A phenylalanine set in a loop is the most distinctive residue of this site on a PH domain-containing protein from green plants (Viridiplantae). An isoleucine sits beside it, and nearby strands carry arginines. The binder is an antibody Fv. Every structure and outcome below comes from a model, and none has been checked in the laboratory.

Target sequence: MESFTSYFMGKTKEPEGKIEFWNNPERSGWLMKQGEFIKTWRRRWFVLKQGRIFWFKEQQLTPYSKPRGVIPVGGCLTVKGAEDVLNKQFAFELSTNRDTMYFIADTDKEKEDWINAIGRSIVRHSRSVTDDEVLDYDSKRAS

Starting design: VH: QITLKESGPTLVKPTQTLTLTCTFSGFSDPIDDPEASWIRQPPGKALEWLALIDDDNDKANNPSLKSRLTVTKDTSKNQVVLTMTNMDPVDTATYYCARHDSNSYLAYWGQGTLVTVSS VL: DIQMTQSPSSLSTSVGDRVTITCRASQGIGYRLAWYQQKPGKAPKLLIYEASSLVSGVASRFSGSGSGTDFTFTISSLQPEDVATYFCQQLKSLPFTFGQGTKLEIK

Predicted complex (target, then binder):
């Protein structure tokens, strides 16, 4: 059974894998996340690691923890403040070509730190997928 | 293997409260927090979404039915329950429960139960 | 509420013909659209999700396309078992509204 992230990721070619979200995350912390259908705010534990954003209902993670959702940053287009859009302090958004997700941090510093961390990860991870696809096509034609 | 089944009365008098139960079975994962909707279809007419309860136990009702609807969940029994107050003959319909898949689409439906509202 | 308008309301055609049904949303819904098949006396069966993704086990003659407000459902070669009513549904925002349905018959 696939999560919310599988919905966004069903057509990506990035490896799913053995990302140890429970160990040494690039960043982790609590954020309020807006629900997909019911636009109430849900407290989720977020983990950024190896070009993925995971979120969980609980903070204590083991290798057997099941993320409530996962999104690869390589499929994300923008991350930016959303305080004006939502009329809520410390709000920010993460956009893909199909949907926009909304979050509220506890402080302005946490908001900016999350935006910056995700933004750097987007830049770092978006090129590798494109390069692999192009090279495979060109190699096939050269024969 | 995956089955949803609606149960409850098939005949209800006007002004009475309808209670329908949806029971889930056959899922490979434990049913710890199903996300489910109720949908109805009057005979020969279009489907109408009624209510949703999500995996955080948050709820939403179709605003056309306002406060007439209550949806609850009992994960220990693998059940979702719909309560609809002040039934009227126009509420005569087949009532379905359906479970949202991991992509949030309604992939699993019960067979439906026809509820007739008449004196 | 987002209204979903299907066209045509009914369609009668021959086995082997290509069938096209359209669904229009009153406001943008991105790709958040499902197509269902419903045979008399049965629950709806999900055929297509996310506008164009075919449910596992559904015949490849069924397909969907579109985004935003305009969506198309196609049966490439109609088979006798495809006689049914077809519905679209948006799942972008609550309430999750359905189209009024398209009744498909064989001449």
């Amino acid at each position: 059974m696939e999560s919310f992230t599988s919905y966004f990721m069903g057509k990506t070619k990035e490896p799913e894998g053995k990302i140890e979200f429970w160990n040494n995350p690039e960043r982790s912390g609590w954020l309020m996340k807006q629900g997909e259908f019911i636009k109430t705010w849900r407290r989720r534990w977020f983990v950024l690691k190896q070009g993925r954003i995971f979120w969980f209902k609980e903070q204590q993670l083991t290798p057997y923890s099941k993320p409530r959702g996962v999104i690869p940053v390589g499929g994300c287009l923008t991350v930016k403040g959303a305080e004006d859009v939502l009329n809520k302090q410390f709000a920010f958004e993460l956009s893909t070509n199909r949907d926009t997700m909304y979050f509220i941090a506890d402080t302005d510093k946490e908001k900016e730190d999350w935006i910056n961390a995700i933004g750097r990860s987007i830049v770092r991870h978006s090129r590798s997928v494109t390069d692999d696809e192009v090279l495979d096509y060109d190699s096939k034609r050269a024969s | 293997q995956i089955t949803l089944k609606e149960s409850g009365p098939t005949l209800v008098k006007p002004t009475q409260t309808l209670t329908l139960t949806c029971t889930f079975s056959g899922f490979s994962d434990p049913i710890d927090d199903p996300e489910a909707s109720w949908i109805r279809q009057p005979p020969g007419k279009a489907l109408e979404w009624l209510a949703l309860i999500d995996d955080d136990n948050d709820k939403a009702n179709n605003p056309s039915l306002k406060s007439r609807l209550t949806v609850t969940k009992d994960t220990s029994k693998n059940q979702v329950v719909l309560t609809m107050t002040n039934m009227d003959p126009v509420d005569t319909a087949t009532y379905y429960c359906a479970r949202h898949d991991s992509n949030s689409y309604l992939a699993y439906w019960g067979q439906g139960t026809l509820v007739t509202v008449s004196s | 509420d987002i209204q979903m308008t299907q066209s045509p309301s009914s369609l009668s055609t021959s086995v082997g013909d290509r069938v096209t049904i359209t669904c229009r949303a009153s406001q943008g819904i991105g790709y958040r659209l499902a197509w269902y098949q419903q045979k008399p006396g049965k629950a709806p069966k999900l055929l297509i999700y996310e506008a164009s993704s075919l449910v596992s086990g559904v015949a490849s003659r069924f397909s969907g396309s579109g985004s935003g407000t305009d969506f198309t459902f196609t049966i490439s070669s109609l088979q006798p078992e495809d006689v049914a009513t077809y519905f679209c549904q948006q799942l972008k925002s609550l309430p999750f509204t359905f189209g009024q349905g398209t009744k498909l018959e064989i001449k």

HC and LC mark the binder's heavy and light chains, and residues without either label belong to the target. Numbering is sequential along each chain. Each variant is built on and compared with the reference, the best design so far, beginning with the starting design.

What happens with HC D54S and LC R32L/L91V?

Prediction: Predicted binding is much weaker. In the reference, HC D54 forms a salt bridge with R42, LC R32 forms one with E36, and LC L91 grazes F37. The variant cannot be placed reliably. Losing the charge pairs is a plausible cause, though no swap is tested alone.

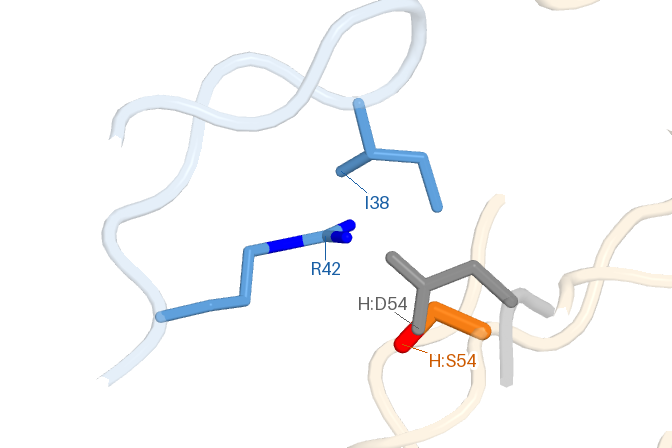
HC D54S is shown near I38 and R42, with the old side chain gray, the new one orange and target residues blue. In every panel, a dashed line is a polar contact in that particular model; a bond that most other predictions lack is treated as absent in the text.

How does HC D33S with LC F96M compare?

Prediction: It performs about the same in silico, so the reference stays. HC S33 gives up the salt bridge to K57, while LC M96 still lies against F37. The pose moves, bringing LC Y31 against N97 and LC L91 against F37, which may offset the loss.

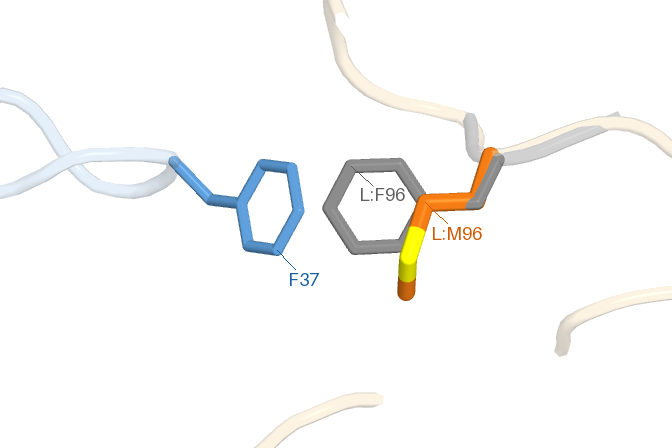
LC F96M appears beside F37, with the old binder laid onto the new pose.

What follows from HC L52K with LC F96D?

Prediction: Predicted affinity decreases sharply. HC L52 originally rests on I38 and LC F96 on F37, and no dependable pose emerges after the swaps. Charged groups are costly to strip of water and probably suit this hydrophobic pair poorly.

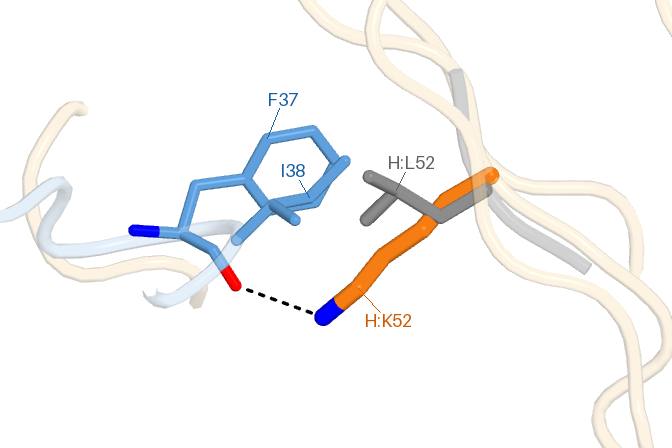
HC L52K is shown with F37 and I38.

How does HC D54Y/K59F fare?

Prediction: It underperforms badly in silico. These CDR-H2 swaps replace the aspartate paired with R42 and a lysine that only brushes I38. The new contacts are uncertain, but aromatic rings may crowd the site without replacing the negative charge.

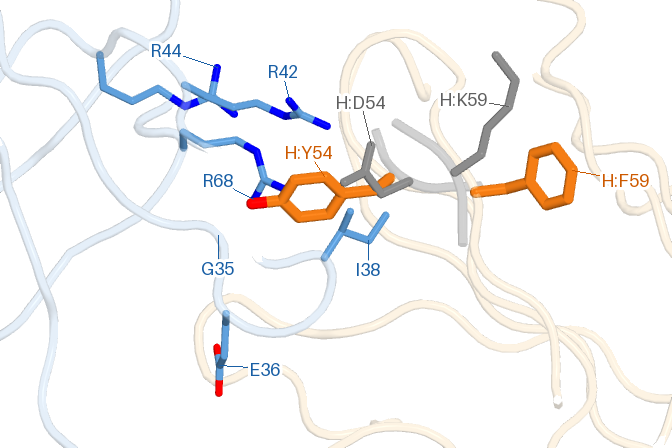
HC D54Y/K59F is drawn with target residues including I38, R42 and R44.

What does HC D54G/R99L do?

Prediction: Predicted binding is weaker, and the pose is uncertain. Glycine has no side chain to pair with R42, whereas HC R99 has no lasting target contact to lose. Every replacement of HC D54 so far accompanies a decline, suggesting that its charge matters.

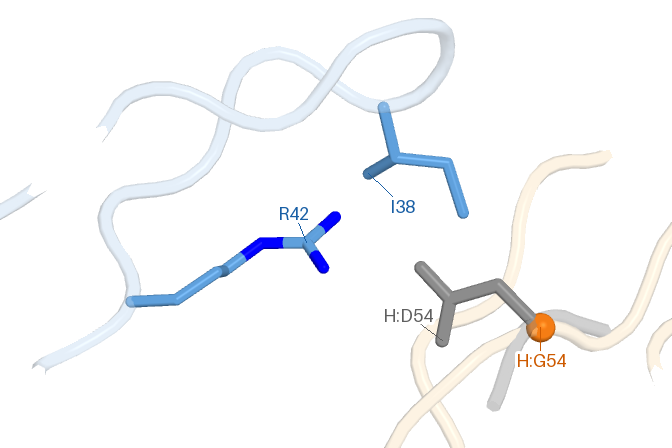
HC D54G appears near I38 and R42, with the variant laid onto the earlier pose.

Where does HC F27M with LC E50V/L94Q rank?

Prediction: Predicted affinity is essentially unchanged, and the swaps are set aside. LC V50 still touches R98 but loses the salt bridge. LC Q94 trades packing against F37 for a hydrogen bond to its backbone, and HC position 27 has no steady contact either way. In the shifted pose, HC H100 meets F37, while LC R32 pairs with D99 but nears the like-charged K39. Gains and losses may cancel.

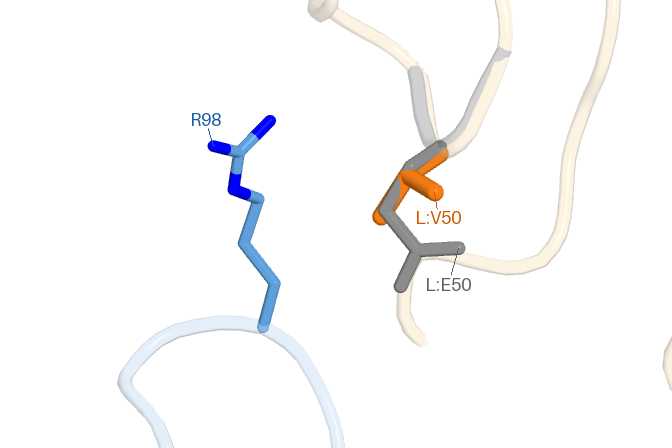
LC E50V is shown beside R98, with the old binder superposed on the new pose.

What is the effect of HC D58L/R99I?

Prediction: Predicted binding is much stronger, and this becomes the reference. HC L58, in CDR-H2, stays against I38 but gives up the aspartate's hydrogen bond to T40 and salt bridge to R42. Leucine plausibly suits I38 better, although HC I99, still without a steady contact, could act indirectly. As the binder repositions, HC E35 and HC H100 meet F37, and HC P30 gains a backbone hydrogen bond to K66. LC E50 loses its salt bridge to R98, and LC L94 leaves F37.

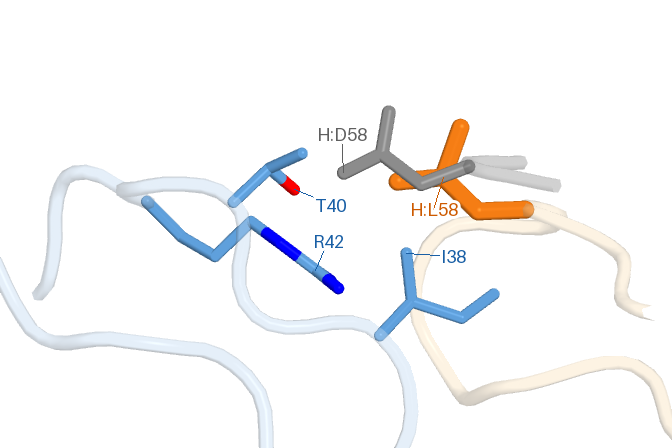
HC D58L is shown with I38, T40 and R42.

How does HC I31F/S102L perform?

Prediction: It underperforms in silico. Beforehand, HC I31 lies against F4 and HC S102 skims F8. Neither replacement keeps a steady contact, and the shifted pose loses the bond from HC P30 to K66. The larger side chains may fit this arrangement poorly.

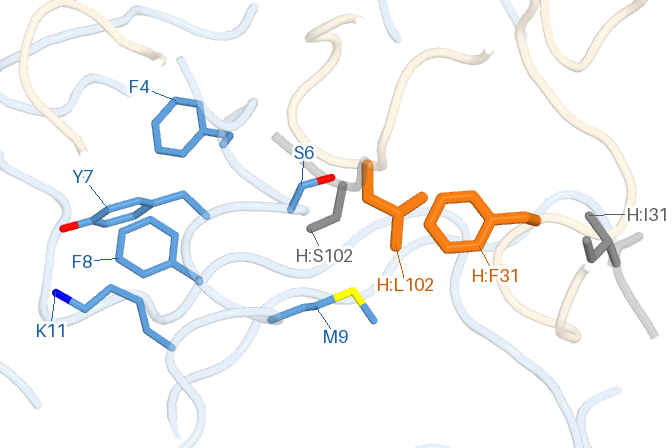
HC I31F/S102L is drawn with target residues including F4, Y7 and F8.

What comes of HC D101Y/S104K?

Prediction: Predicted binding holds about level, and the reference stands. In CDR-H3, HC Y101 settles against F4 and F8, where aspartate only grazes F8 and K11. HC K104 exchanges a hydrogen bond to E36 for a salt bridge, still touching E36 and F37. The pose shifts and LC R32 pairs with D99. The contacts do not explain why these additions bring no gain.

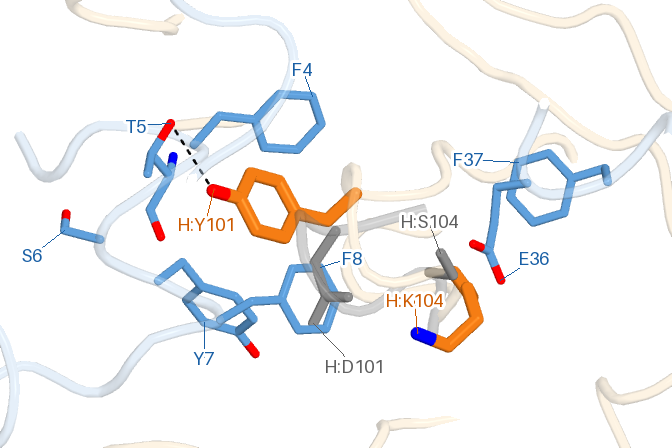
HC D101Y/S104K appears with target residues including F4, F8, E36 and F37.

What happens with HC L52D/D101E?

Prediction: There is a large decrease in predicted affinity, with no reliable pose. HC L52 covers both F37 and I38 in the reference, while HC D101 is marginal. As with lysine earlier, a charge at HC position 52 is the likelier culprit.

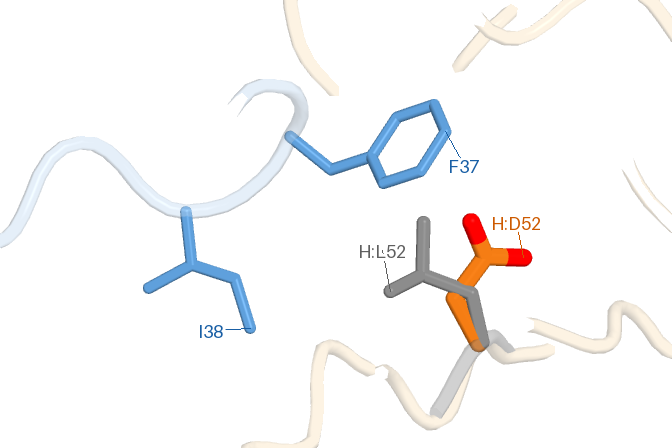
HC L52D is shown near F37 and I38, with the variant superposed on the earlier pose.

How does HC D55K/D56Q compare?

Prediction: Predicted binding is far weaker. HC D55 normally pairs with R44 and R68 and makes a backbone hydrogen bond to K57, while HC D56 pairs with R42, R44 and K57. The variant has no trustworthy placement. Reversing one charge and erasing the other probably undoes the attraction to this basic patch.

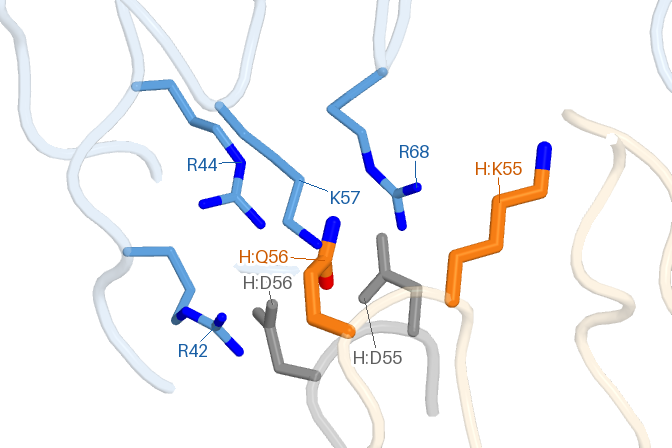
HC D55K/D56Q is drawn with R42, R44, K57 and R68.

What does HC F27M with LC Y31D/R32A do?

Prediction: The variant underperforms by a wide margin in silico. In CDR-L1, LC D31 replaces packing against R98 with a salt bridge, and LC A32 loses the pairing with E36. HC M27 drops the contact that phenylalanine now makes with F4, and the shifted pose breaks the HC P30 bond to K66. The new charge pair apparently cannot cover these losses.

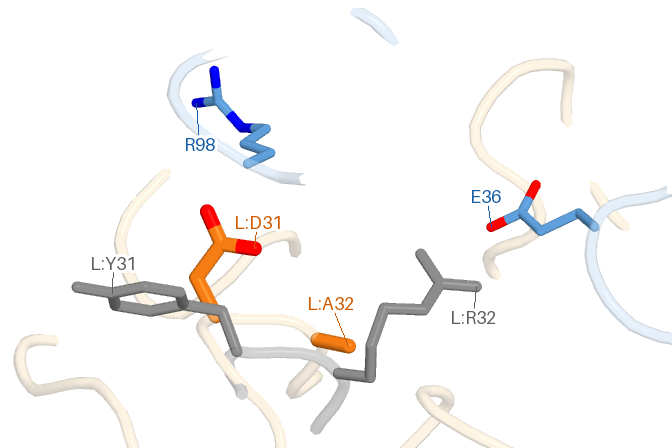
LC Y31D/R32A is shown with E36 and R98.

How does LC R32K/V55Q fare?

Prediction: Predicted affinity increases, and both swaps join the reference. LC K32 pairs with D99, where arginine pairs with E36, and LC Q55 sheds valine's faint contact with K11. Lysine may place its positive charge better among these acidic residues, though the two swaps cannot be separated.

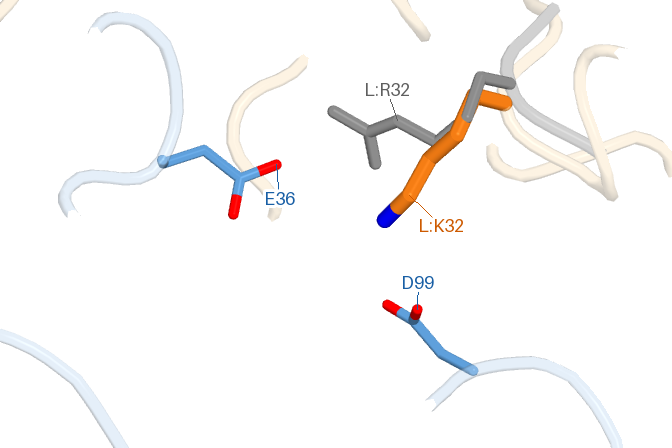
LC R32K appears with E36 and D99.

What follows from HC L52F/I99T with LC S56G?

Prediction: Predicted affinity decreases steeply. HC F52 keeps I38 but loses F37, HC T99 now brushes F4 and F8, and LC position 56 stays unengaged. The binder shifts, bringing HC F27 against Y7 but taking HC E35 off F37 and HC S104 off E36. Shape may matter as well as hydrophobicity at HC position 52, although the other swaps could contribute.

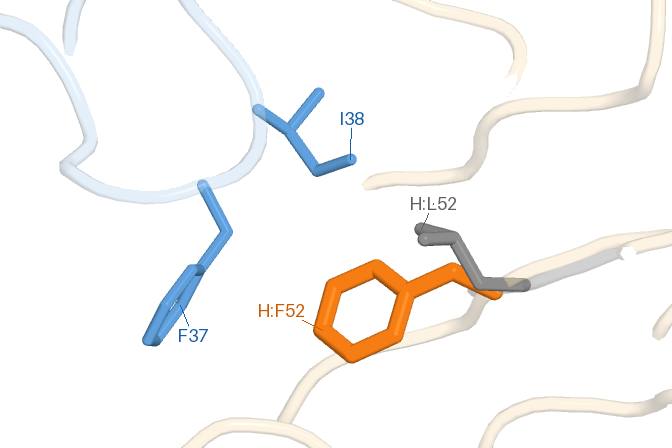
HC L52F is shown beside F37 and I38.

Where does HC I99R/S102L/S104H rank?

Prediction: It outperforms the reference in silico and replaces it. HC L102 lies against R68, whereas serine only skims K11. HC H104 keeps the contacts with E36 and F37, the restored HC R99 has no steady contact, and the shifted pose returns LC L94 to F37. Added packing may explain the gain. However, HC S102L also appears in an underperforming variant, so any benefit may depend on its neighbours.

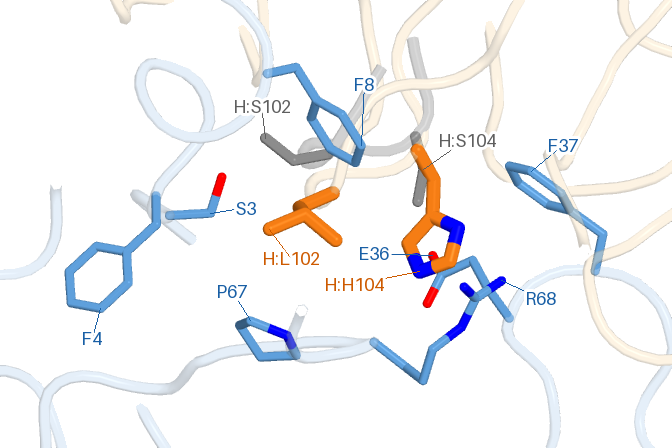
HC S102L/S104H is drawn with target residues including E36, F37 and R68.

This last variant is the best overall, with predicted binding far stronger than the start's. It carries HC D58L/S102L/S104H and LC R32K/V55Q.

Final design: VH: QITLKESGPTLVKPTQTLTLTCTFSGFSDPIDDPEASWIRQPPGKALEWLALIDDDNLKANNPSLKSRLTVTKDTSKNQVVLTMTNMDPVDTATYYCARHDLNHYLAYWGQGTLVTVSS VL: DIQMTQSPSSLSTSVGDRVTITCRASQGIGYKLAWYQQKPGKAPKLLIYEASSLQSGVASRFSGSGSGTDFTFTISSLQPEDVATYFCQQLKSLPFTFGQGTKLEIK

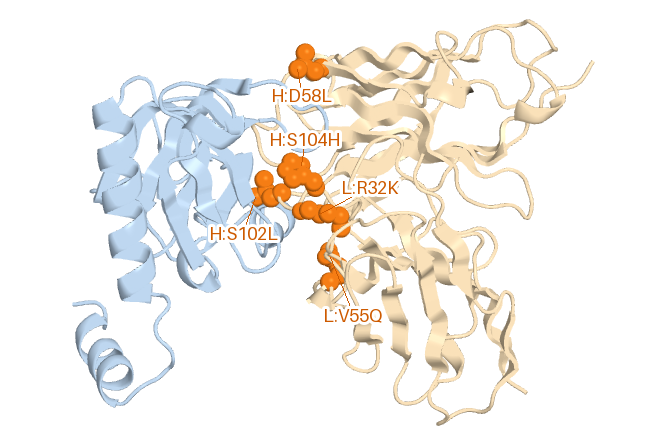
The whole final complex shows the target in pale blue, the binder in pale orange and side chains that differ from the start as orange spheres.

The predictions favor a binder that surrounds F37 and I38 with mostly nonpolar side chains. HC L52 touches both, HC L58 and HC A60 cover I38, and LC L91, LC L94 and LC F96 join HC H100 and HC H104 around F37. Methionine appears tolerable at LC position 96.

They also favor acids at HC positions 54, 55 and 56, facing the basic patch of R42, R44, K57 and R68. LC position 32 suits a positive side chain, and its lysine reaches both E36 and D99 in the final model, while LC Y31 rests against R98.

Because the swaps come in groups, the warnings are inferences: avoid charge or an aromatic ring at HC position 52, an acid at LC position 96, a neutral side chain at LC position 32, and removal of the aspartates at HC positions 54 to 56.